# Mutating a nanobody against an HTH HARE-type domain protein

The site on this HTH HARE-type domain-containing protein from Rhodothermales posed a mixed chemical problem. Tryptophans and prolines offered nonpolar surface, while threonines and the backbone of strands and loops offered polar groups that are costly to bury without a partner.

Target sequence: MTRYTSLTDRAVRAAAVLDAERTGTTTTLDVKRELRDRGYWATQGDVSRRLARIASGEGWPWWGMGRFRLYGVPARGQRGPAVASRAALVN

Starting nanobody (VHH) sequence: EVQLVESGGGLVQAGESLRLSCAASGSISSFYLLGWYRQPPGKQREGVAAILNNGVTHYAESVKGRFAISKANAKNTVYLQMNSLRPEDTAVYYCKVSSISRYYWGQGTQVTVSS

Predicted structure:
């Protein structure tokens, strides 16, 4: 069994950016898979929490799809303002 | 600013189909997350279906195989085909589109499925 590496926010962010290169988006599930393929010990809960924190701090839009979230990942060097996403919602 | 107008909701019986439309007042090609949420009676809004600017789709588990999302960029419209409707699909359905830093919501259209 391959020895695993402890998870960090930096690793989670890098995996999300890599997975989103083709489409501009990623999911909690795809980030977890990418991290595990790279030898990180990645649980759904830990990935979810870290990804939500990164997305909140960098203004990544997201959609809840039940058991996972879909995130839009802005192009490198492009960062939306810190947005109170719920405050921008109407009805 | 973009305005979104949903249409196609209504009252149907279980097992029937509806097609929702969401017409945008401007181009949807600049948004990379487009789709539908719903709010069942007494519950929080939940994501139903999303389509990316490249055509990739995602669905909530409760609607997979029954609902299909699509878009027509030339018409600035997002669609939700809802087949095999169940009473638990009863909700206000909202169109939502997302850019890098902004979300836009429609006013909602009621879908009611009776047994």

Every structure and binding outcome was computed, with nothing measured experimentally. Residues were numbered sequentially along each chain, without an antibody numbering scheme. Each round mutated the baseline, the best binder up to that point.

## Round 1: serine 99 to glutamine, tyrosine 103 to asparagine

Both residues lay in the binder's CDR3 loop, with unknown contacts because the starting design had no reliable pose. After these mutations, the binder was predicted to bind tighter, and it became the baseline. A pose emerged in which Gln99 grazed target Gly59 and Pro61, while Asn103 made no stable contact. These sparse contacts did not explain the gain.

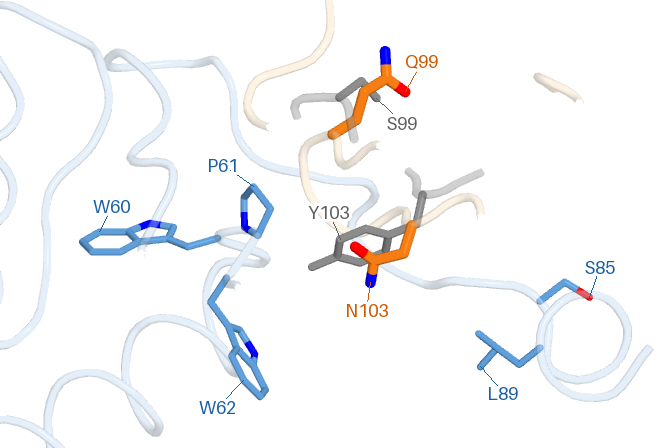
Serine 99 to glutamine and tyrosine 103 to asparagine, with old side chains gray, new ones orange, and target residues including Trp60, Pro61 and Trp62 blue. In every panel, a dashed line is a polar contact in that particular model; only those that persist from model to model count as bonds in the text.

## Round 2: tyrosine 32 to phenylalanine, lysine 96 to tyrosine

Tyr32 in CDR1 lay against target Pro61 and Pro74 and hydrogen-bonded to Gln78; Lys96 in CDR3 rested on target Trp63. The pair greatly hindered predicted binding and was discarded. No reliable pose remained, perhaps because of the lost hydroxyl at 32 or the rigid ring at 96.

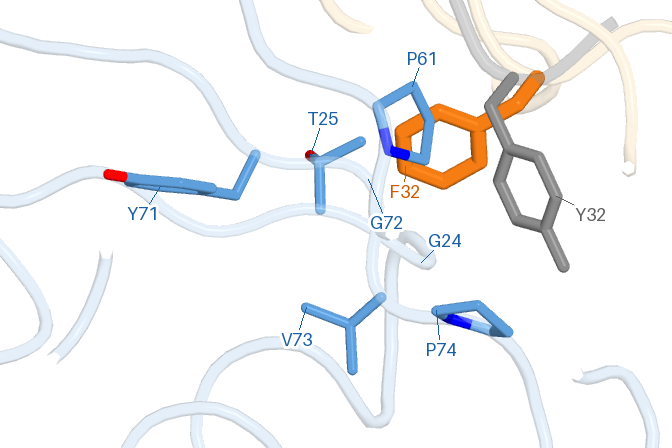
Tyrosine 32 to phenylalanine, overlaid on the earlier pose with target Pro61 and Pro74.

## Round 3: tyrosine 59 to leucine, serine 98 to lysine

Tyr59 in CDR2 brushed target Met65 and Phe68; Ser98 in CDR3 contacted target Pro61 and hydrogen-bonded to Trp63. The mutant was predicted to grip far less tightly and was dropped. It could not be placed confidently. A long, charged lysine may have crowded the serine's niche, although Leu59 could also have contributed.

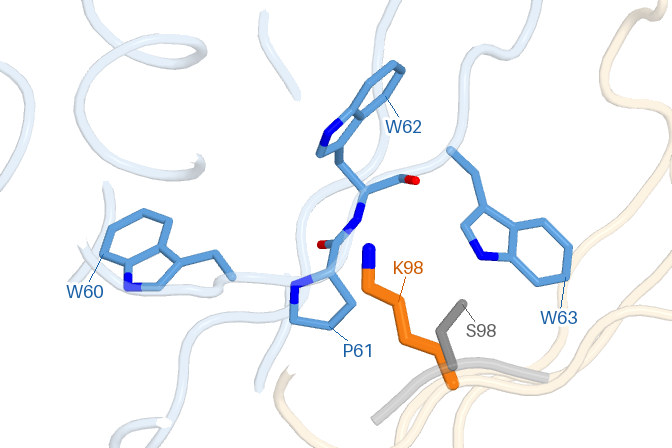
Serine 98 to lysine, overlaid on the earlier pose with target Pro61, Trp62 and Trp63.

## Round 4: tyrosine 104 to leucine

Tyr104 in CDR3 had no persistent contact with the target. With leucine, the modelled hold was essentially unchanged, and the baseline stood. Leu104 also made no lasting contact, suggesting a position outside the interface.

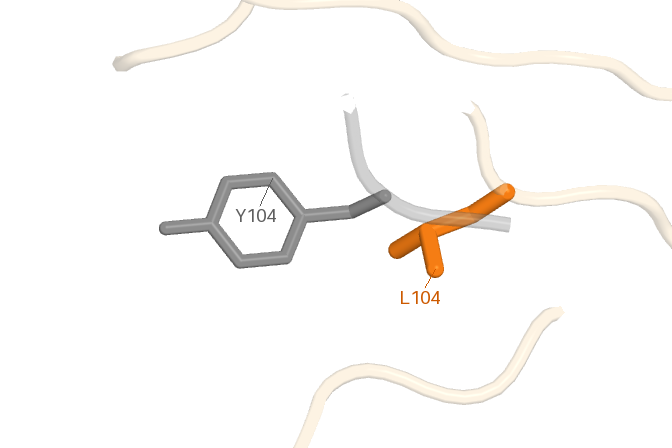
Tyrosine 104 to leucine, with no target residue near enough to draw.

## Round 5: leucine 34 to isoleucine

Leu34 in CDR1 only grazed target Trp63. The isoleucine variant was computed to bind more strongly than the baseline and replaced it. Ile34 made the same marginal contact, leaving the gain unexplained; its branching near the backbone may have steadied the binder's own strand.

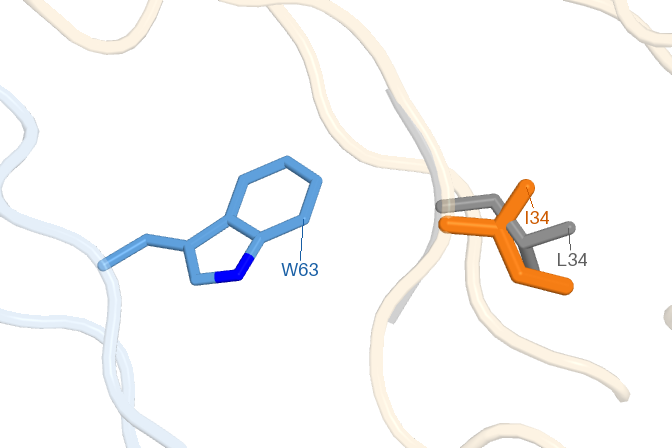
Leucine 34 to isoleucine, with target Trp63.

## Round 6: leucine 33 to glutamate, serine 101 to alanine

Leu33 in CDR1 nestled among target Pro61, Trp62, Trp63 and Leu70; Ser101 in CDR3 formed a main-chain hydrogen bond with target Gly59. After these mutations, the binder was expected to bind far more loosely and was rejected. No dependable pose was found. Burying a carboxylate in this nonpolar patch seemed the likelier cause, since alanine retains the backbone groups that Ser101 used.

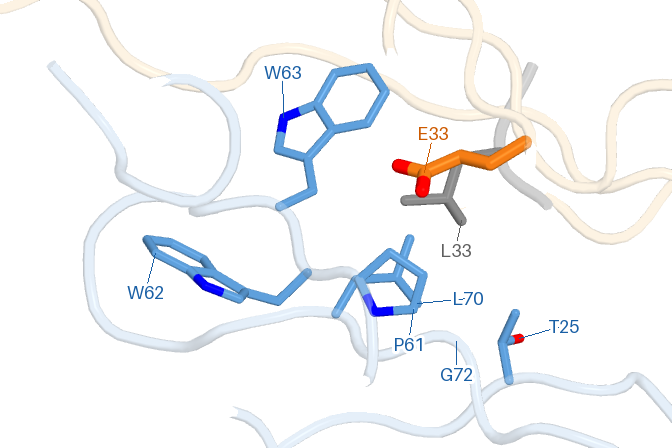
Leucine 33 to glutamate, with target Pro61, Trp62, Trp63 and Leu70.

## Round 7: lysine 96 to leucine, serine 101 to glutamate

Lys96 lay along target Trp63, and the backbone of Ser101 bonded to that of target Gly59. The pair severely hindered predicted binding and was not kept. The pose was again unresolved. Lysine can offer an indole ring both a hydrocarbon stem and a positive charge, and leucine lacks the charge, but Glu101 may equally have been responsible.

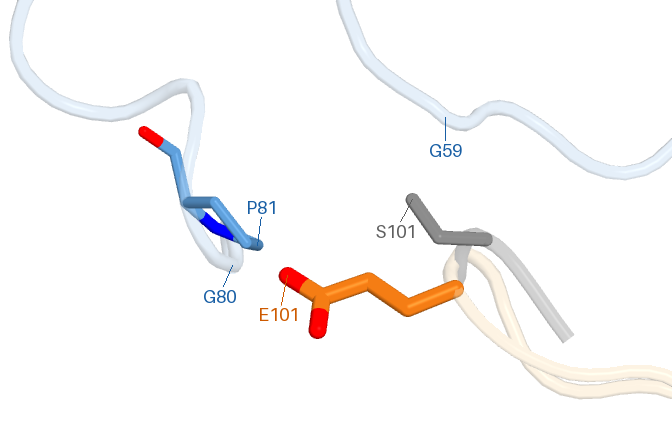
Serine 101 to glutamate, overlaid on the earlier pose with target Gly59, Gly80 and Pro81.

## Round 8: glutamine 99 to valine

Gln99 lightly contacted target Gly59 and Pro61. The valine form was predicted to grip about as tightly, so glutamine stayed. Val99 skimmed the same residues, while binder Leu33 lost its packing against target Trp62. In this baseline, position 99 seemed too peripheral to matter much.

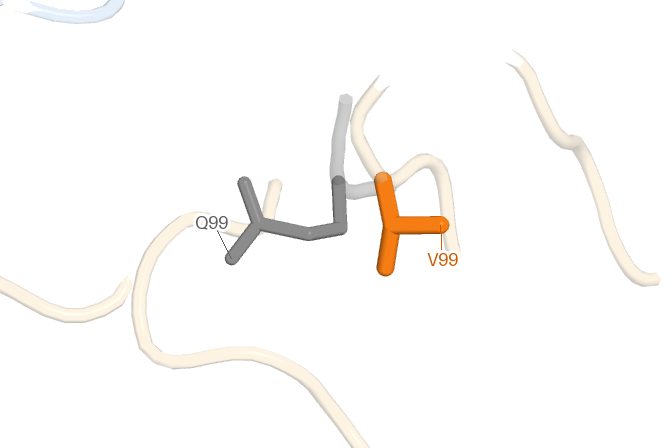
Glutamine 99 to valine, with no target residue within drawing range.

## Round 9: phenylalanine 31 to leucine

Phe31 in CDR1 had no stable target contact. With leucine, the predicted hold tightened, and the mutation was carried forward. Leu31 settled against target Pro61 and Pro74, which binder Tyr32 vacated. Binder Leu52 gained packing on target Gly24, and binder His58 and the Ala49 backbone gained hydrogen bonds to target Thr25 and Trp63, respectively, while Ser98 lost its bond to Trp63. The smaller side chain probably fitted the prolines better and let the binder reseat.

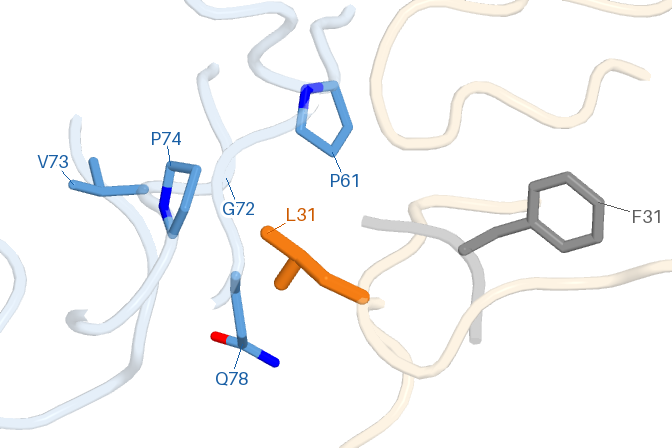
Phenylalanine 31 to leucine, with the old binder overlaid on the new pose beside target Pro61 and Pro74.

## Round 10: serine 30 to threonine, glutamine 99 to valine

Ser30 in CDR1 grazed target Gln78, and Gln99 grazed target Gly59 and Pro61. The double mutant was computed to bind much more weakly than the baseline and was set aside. Thr30 hydrogen-bonded to target Gln78, Val99 met target Pro81, and binder Ile100 met target Gln78 and Arg79. However, binder Leu33 lost target Trp62 and binder Leu52 lost target Gly24. The new loop contacts apparently did not repay those losses.

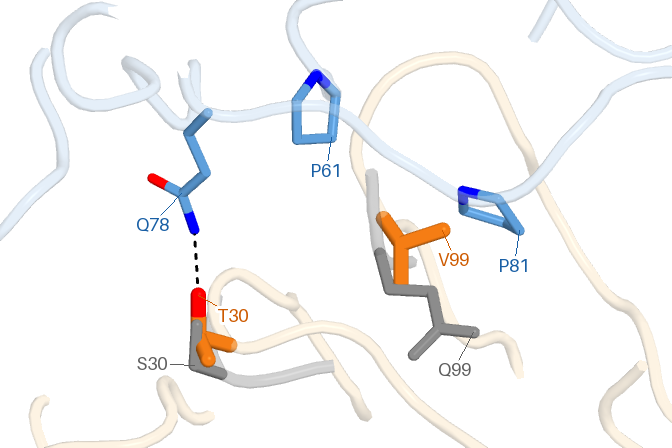
Serine 30 to threonine and glutamine 99 to valine, with target Pro61, Gln78 and Pro81.

## Round 11: tyrosine 59 to tryptophan, lysine 96 to tyrosine

Tyr59 brushed target Met65; Lys96 lay on target Trp63 and hydrogen-bonded to the Trp62 backbone. After these mutations, the binder was predicted to bind far more loosely, and the baseline was retained. Tyr96 kept both interactions and Trp59 had no steady partner, but the pose moved, separating binder Leu33 from target Trp62 and Leu70. Either larger side chain may have displaced the binder.

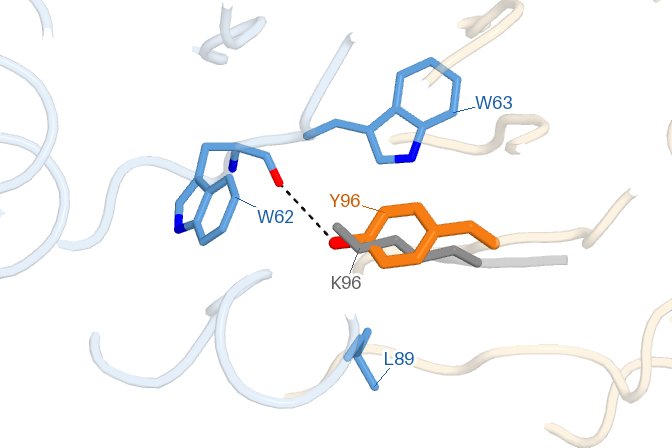
Lysine 96 to tyrosine, with target Trp62, Trp63 and Leu89.

## Round 12: glutamine 99 to valine

Gln99 still skimmed target Gly59 and Pro61, now in the Leu31 baseline. Here, valine hindered predicted binding and was not adopted. Val99 kept those faint contacts and binder Ile100 gained packing on target Pro61, so the contacts did not explain the decline. The difference from round 8 suggested that the effect depended on the rest of the binder.

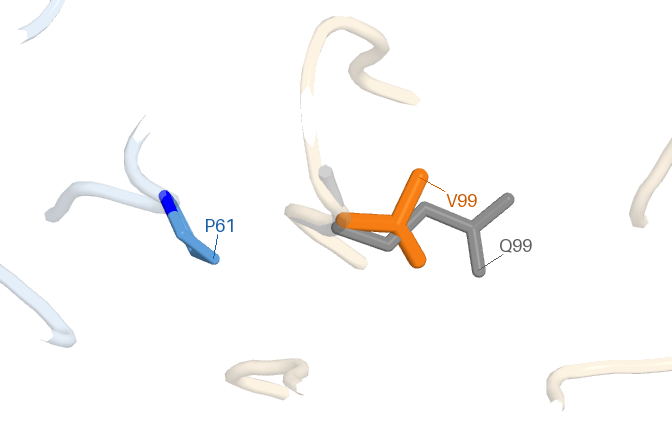
Glutamine 99 to valine, with the old binder overlaid on the new pose beside target Pro61.

## Round 13: alanine 50 to threonine, tyrosine 59 to phenylalanine

In CDR2, Ala50 rested on target Trp63 and Tyr59 grazed target Met65. The mutant was predicted to grip more tightly and became the baseline. Both positions kept their partners, while the backbones of binder Gly47 and Ala49 lost hydrogen bonds to target Gly64 and Trp63, respectively. Threonine may have covered the indole more fully, but neither mutation was tested alone.

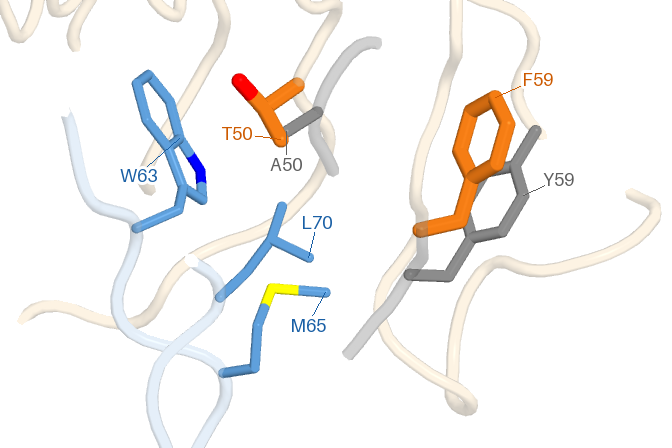
Alanine 50 to threonine and tyrosine 59 to phenylalanine, with target Trp63, Met65 and Leu70.

## Round 14: leucine 52 to phenylalanine, valine 56 to serine

In CDR2, Leu52 covered target Gly24 and Thr25, and Val56 contacted target Thr23. With these mutations, the modelled hold loosened, and both were dropped. Phe52 additionally reached target Gly72, but Ser56 made no steady contact and binder His58 lost its hydrogen bond to target Thr25. The ring's extra reach probably failed to offset the weakened fit around the threonines.

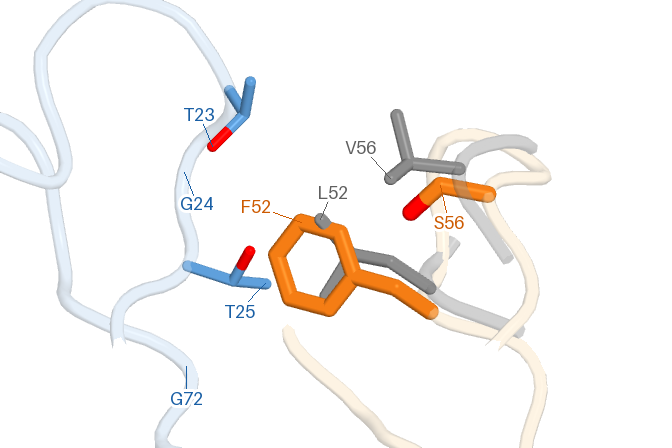
Leucine 52 to phenylalanine and valine 56 to serine, with target Thr23, Gly24, Thr25 and Gly72.

## Round 15: leucine 33 to tyrosine, serine 101 to asparagine

Leu33 sat among target Pro61, Trp62, Trp63 and Leu70; Ser101 now lay against target Ser56 and hydrogen-bonded to its backbone. This variant was computed to bind far more weakly than the baseline and was discarded. Tyr33 left Trp62, reached target Thr25 and Gly72, and bonded to the target's Tyr71 backbone; Asn101 made a main-chain bond with target Gly59. The pose changed, costing binder Leu52 and His58 some packing, perhaps because tyrosine was too large.

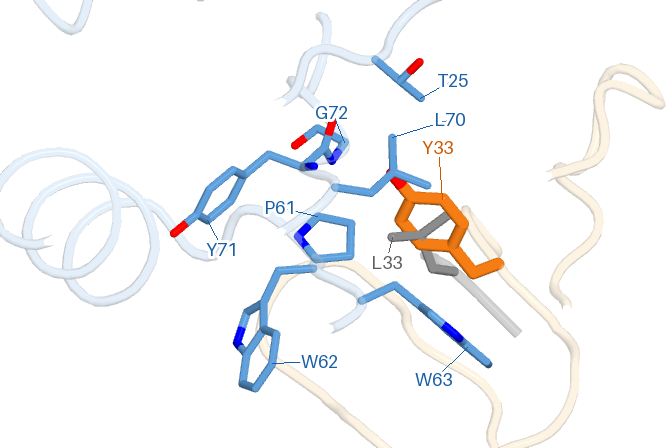
Leucine 33 to tyrosine, with target Thr25, Pro61, Trp63, Leu70 and Tyr71.

## Round 16: serine 29 to leucine, leucine 52 to aspartate

Ser29 in CDR1 grazed target Pro81, and Leu52 covered target Gly24 and Thr25. After these mutations, the binder was expected to bind much more loosely, so neither was kept. In an altered pose, Leu29 had no stable partner and Asp52 only brushed target Thr23 and Thr25. Binder His58 lost target Thr25, and binder Lys96 lost its bond to target Trp62. A short, charged aspartate was probably a poor substitute for leucine's nonpolar cover.

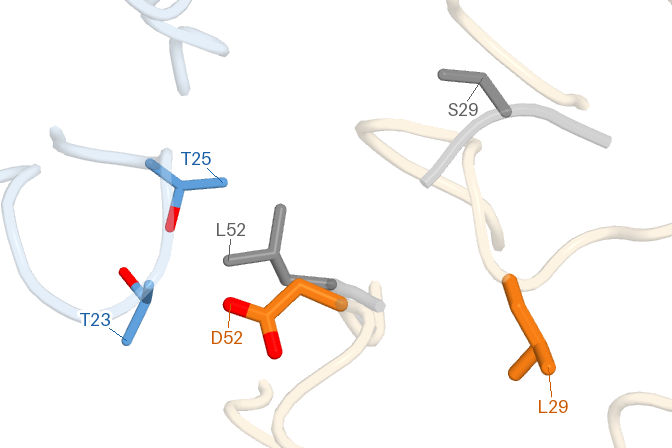
Serine 29 to leucine and leucine 52 to aspartate, with the old binder overlaid on the new pose beside target Thr23 and Thr25.

## Round 17: leucine 31 to phenylalanine

Leu31 lay against target Pro61, Gly72, Pro74 and Pro81. Restoring phenylalanine hindered predicted binding, and leucine remained. Phe31 traded Pro81 for target Val73 and Gln78 as the binder moved. Binder Leu33 lost target Trp62 and Leu70, and binder Lys96 lost its bond to the Trp62 backbone. As in round 9, the ring appeared less compatible with close seating.

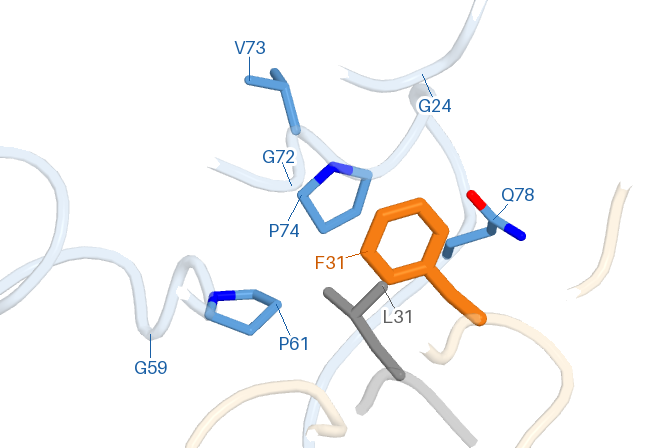
Leucine 31 to phenylalanine, with target Pro61, Gly72, Val73, Pro74 and Gln78.

## Round 18: leucine 31 to glutamate, glycine 35 to leucine

Leu31 occupied the target's proline-rich patch, and Gly35 in CDR1 grazed target Trp63. The mutant was predicted to grip far less tightly and was rejected. It had no credible pose. A charge among the prolines or new bulk beside Trp63 could each have caused this.

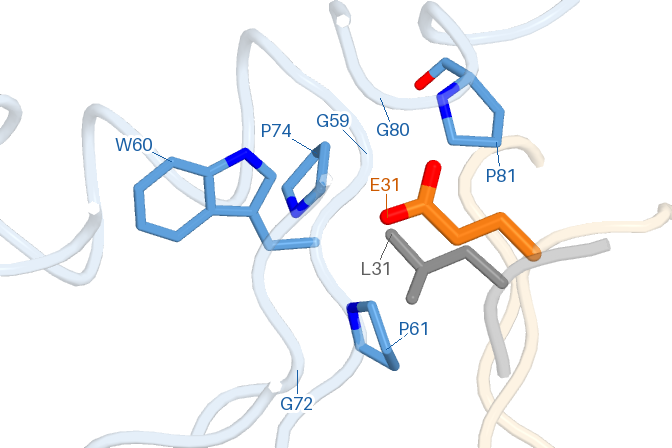
Leucine 31 to glutamate, overlaid on the earlier pose with target Pro61, Gly72, Pro74 and Pro81.

## Round 19: leucine 31 to phenylalanine, valine 56 to histidine

Leu31 contacted the target's prolines and Gly72, and Val56 contacted target Thr23. With these mutations, the predicted hold loosened sharply, and the baseline stood. His56 kept Thr23, but Phe31 had no steady contact in the displaced pose, and binder Lys96 and Ser98 lost their bonds to the target's Trp62 backbone. The decline exceeded that for Phe31 alone, suggesting that histidine added to it.

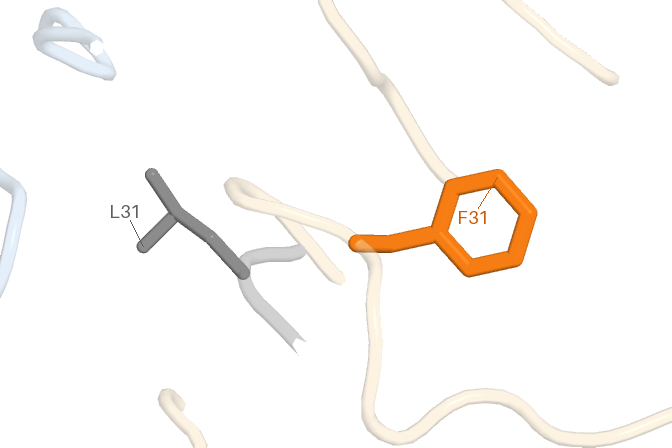
Leucine 31 to phenylalanine, with the old binder overlaid on the new pose and no target residue near enough to draw.

## The final design

The best design came from round 13 and carried Leu31, Ile34, Thr50, Phe59, Gln99 and Asn103. It had a confidently modelled interface and far better predicted binding than the start.

Final sequence: EVQLVESGGGLVQAGESLRLSCAASGSISSLYLIGWYRQPPGKQREGVATILNNGVTHFAESVKGRFAISKANAKNTVYLQMNSLRPEDTAVYYCKVSQISRNYWGQGTQVTVSS

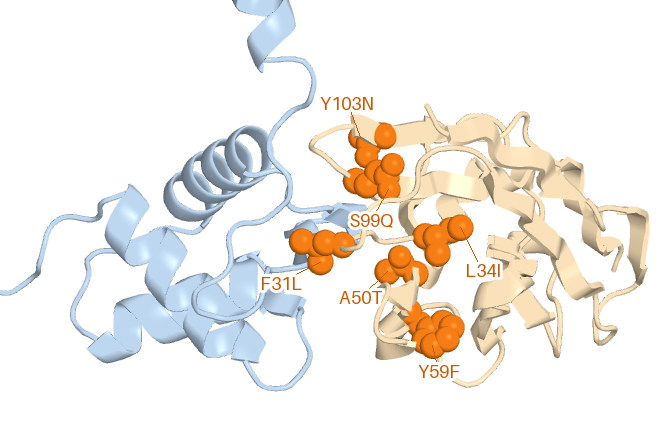
The final complex, with the target pale blue, the binder pale orange, and side chains differing from the start as orange spheres.

## What this target wants from a binder

The predictions favored medium-sized aliphatic side chains on the nonpolar surface: binder Leu31 against target Pro61, Gly72, Pro74 and Pro81, and binder Leu33 against target Pro61, Trp62, Trp63 and Leu70. Target Trp63 was further enclosed by binder Thr50, Lys96 and framework Tyr37. Binder Leu52 and Val56 covered target Thr23 to Thr25, and binder Asn103 ultimately rested on target Trp62.

Polar side chains in the favored design mostly met the target's backbone: Lys96 and Ser98 bonded to Trp62, Tyr37 to Gly64, Asn54 to Thr23, and Ser101 to Ser56. Binder His58 bonded to target Thr25 and also packed against it and Leu70.

The predictions disfavored acidic or aromatic replacements at binder positions 31, 33 and 52, and the replacements tried at 96, 98 and 101. Among these, only phenylalanine at 31 was tested alone, so the other cautions remained tentative. Overall, the models favored preserving the fit around target Trp62, Trp63 and Thr25 over gaining contacts at its expense.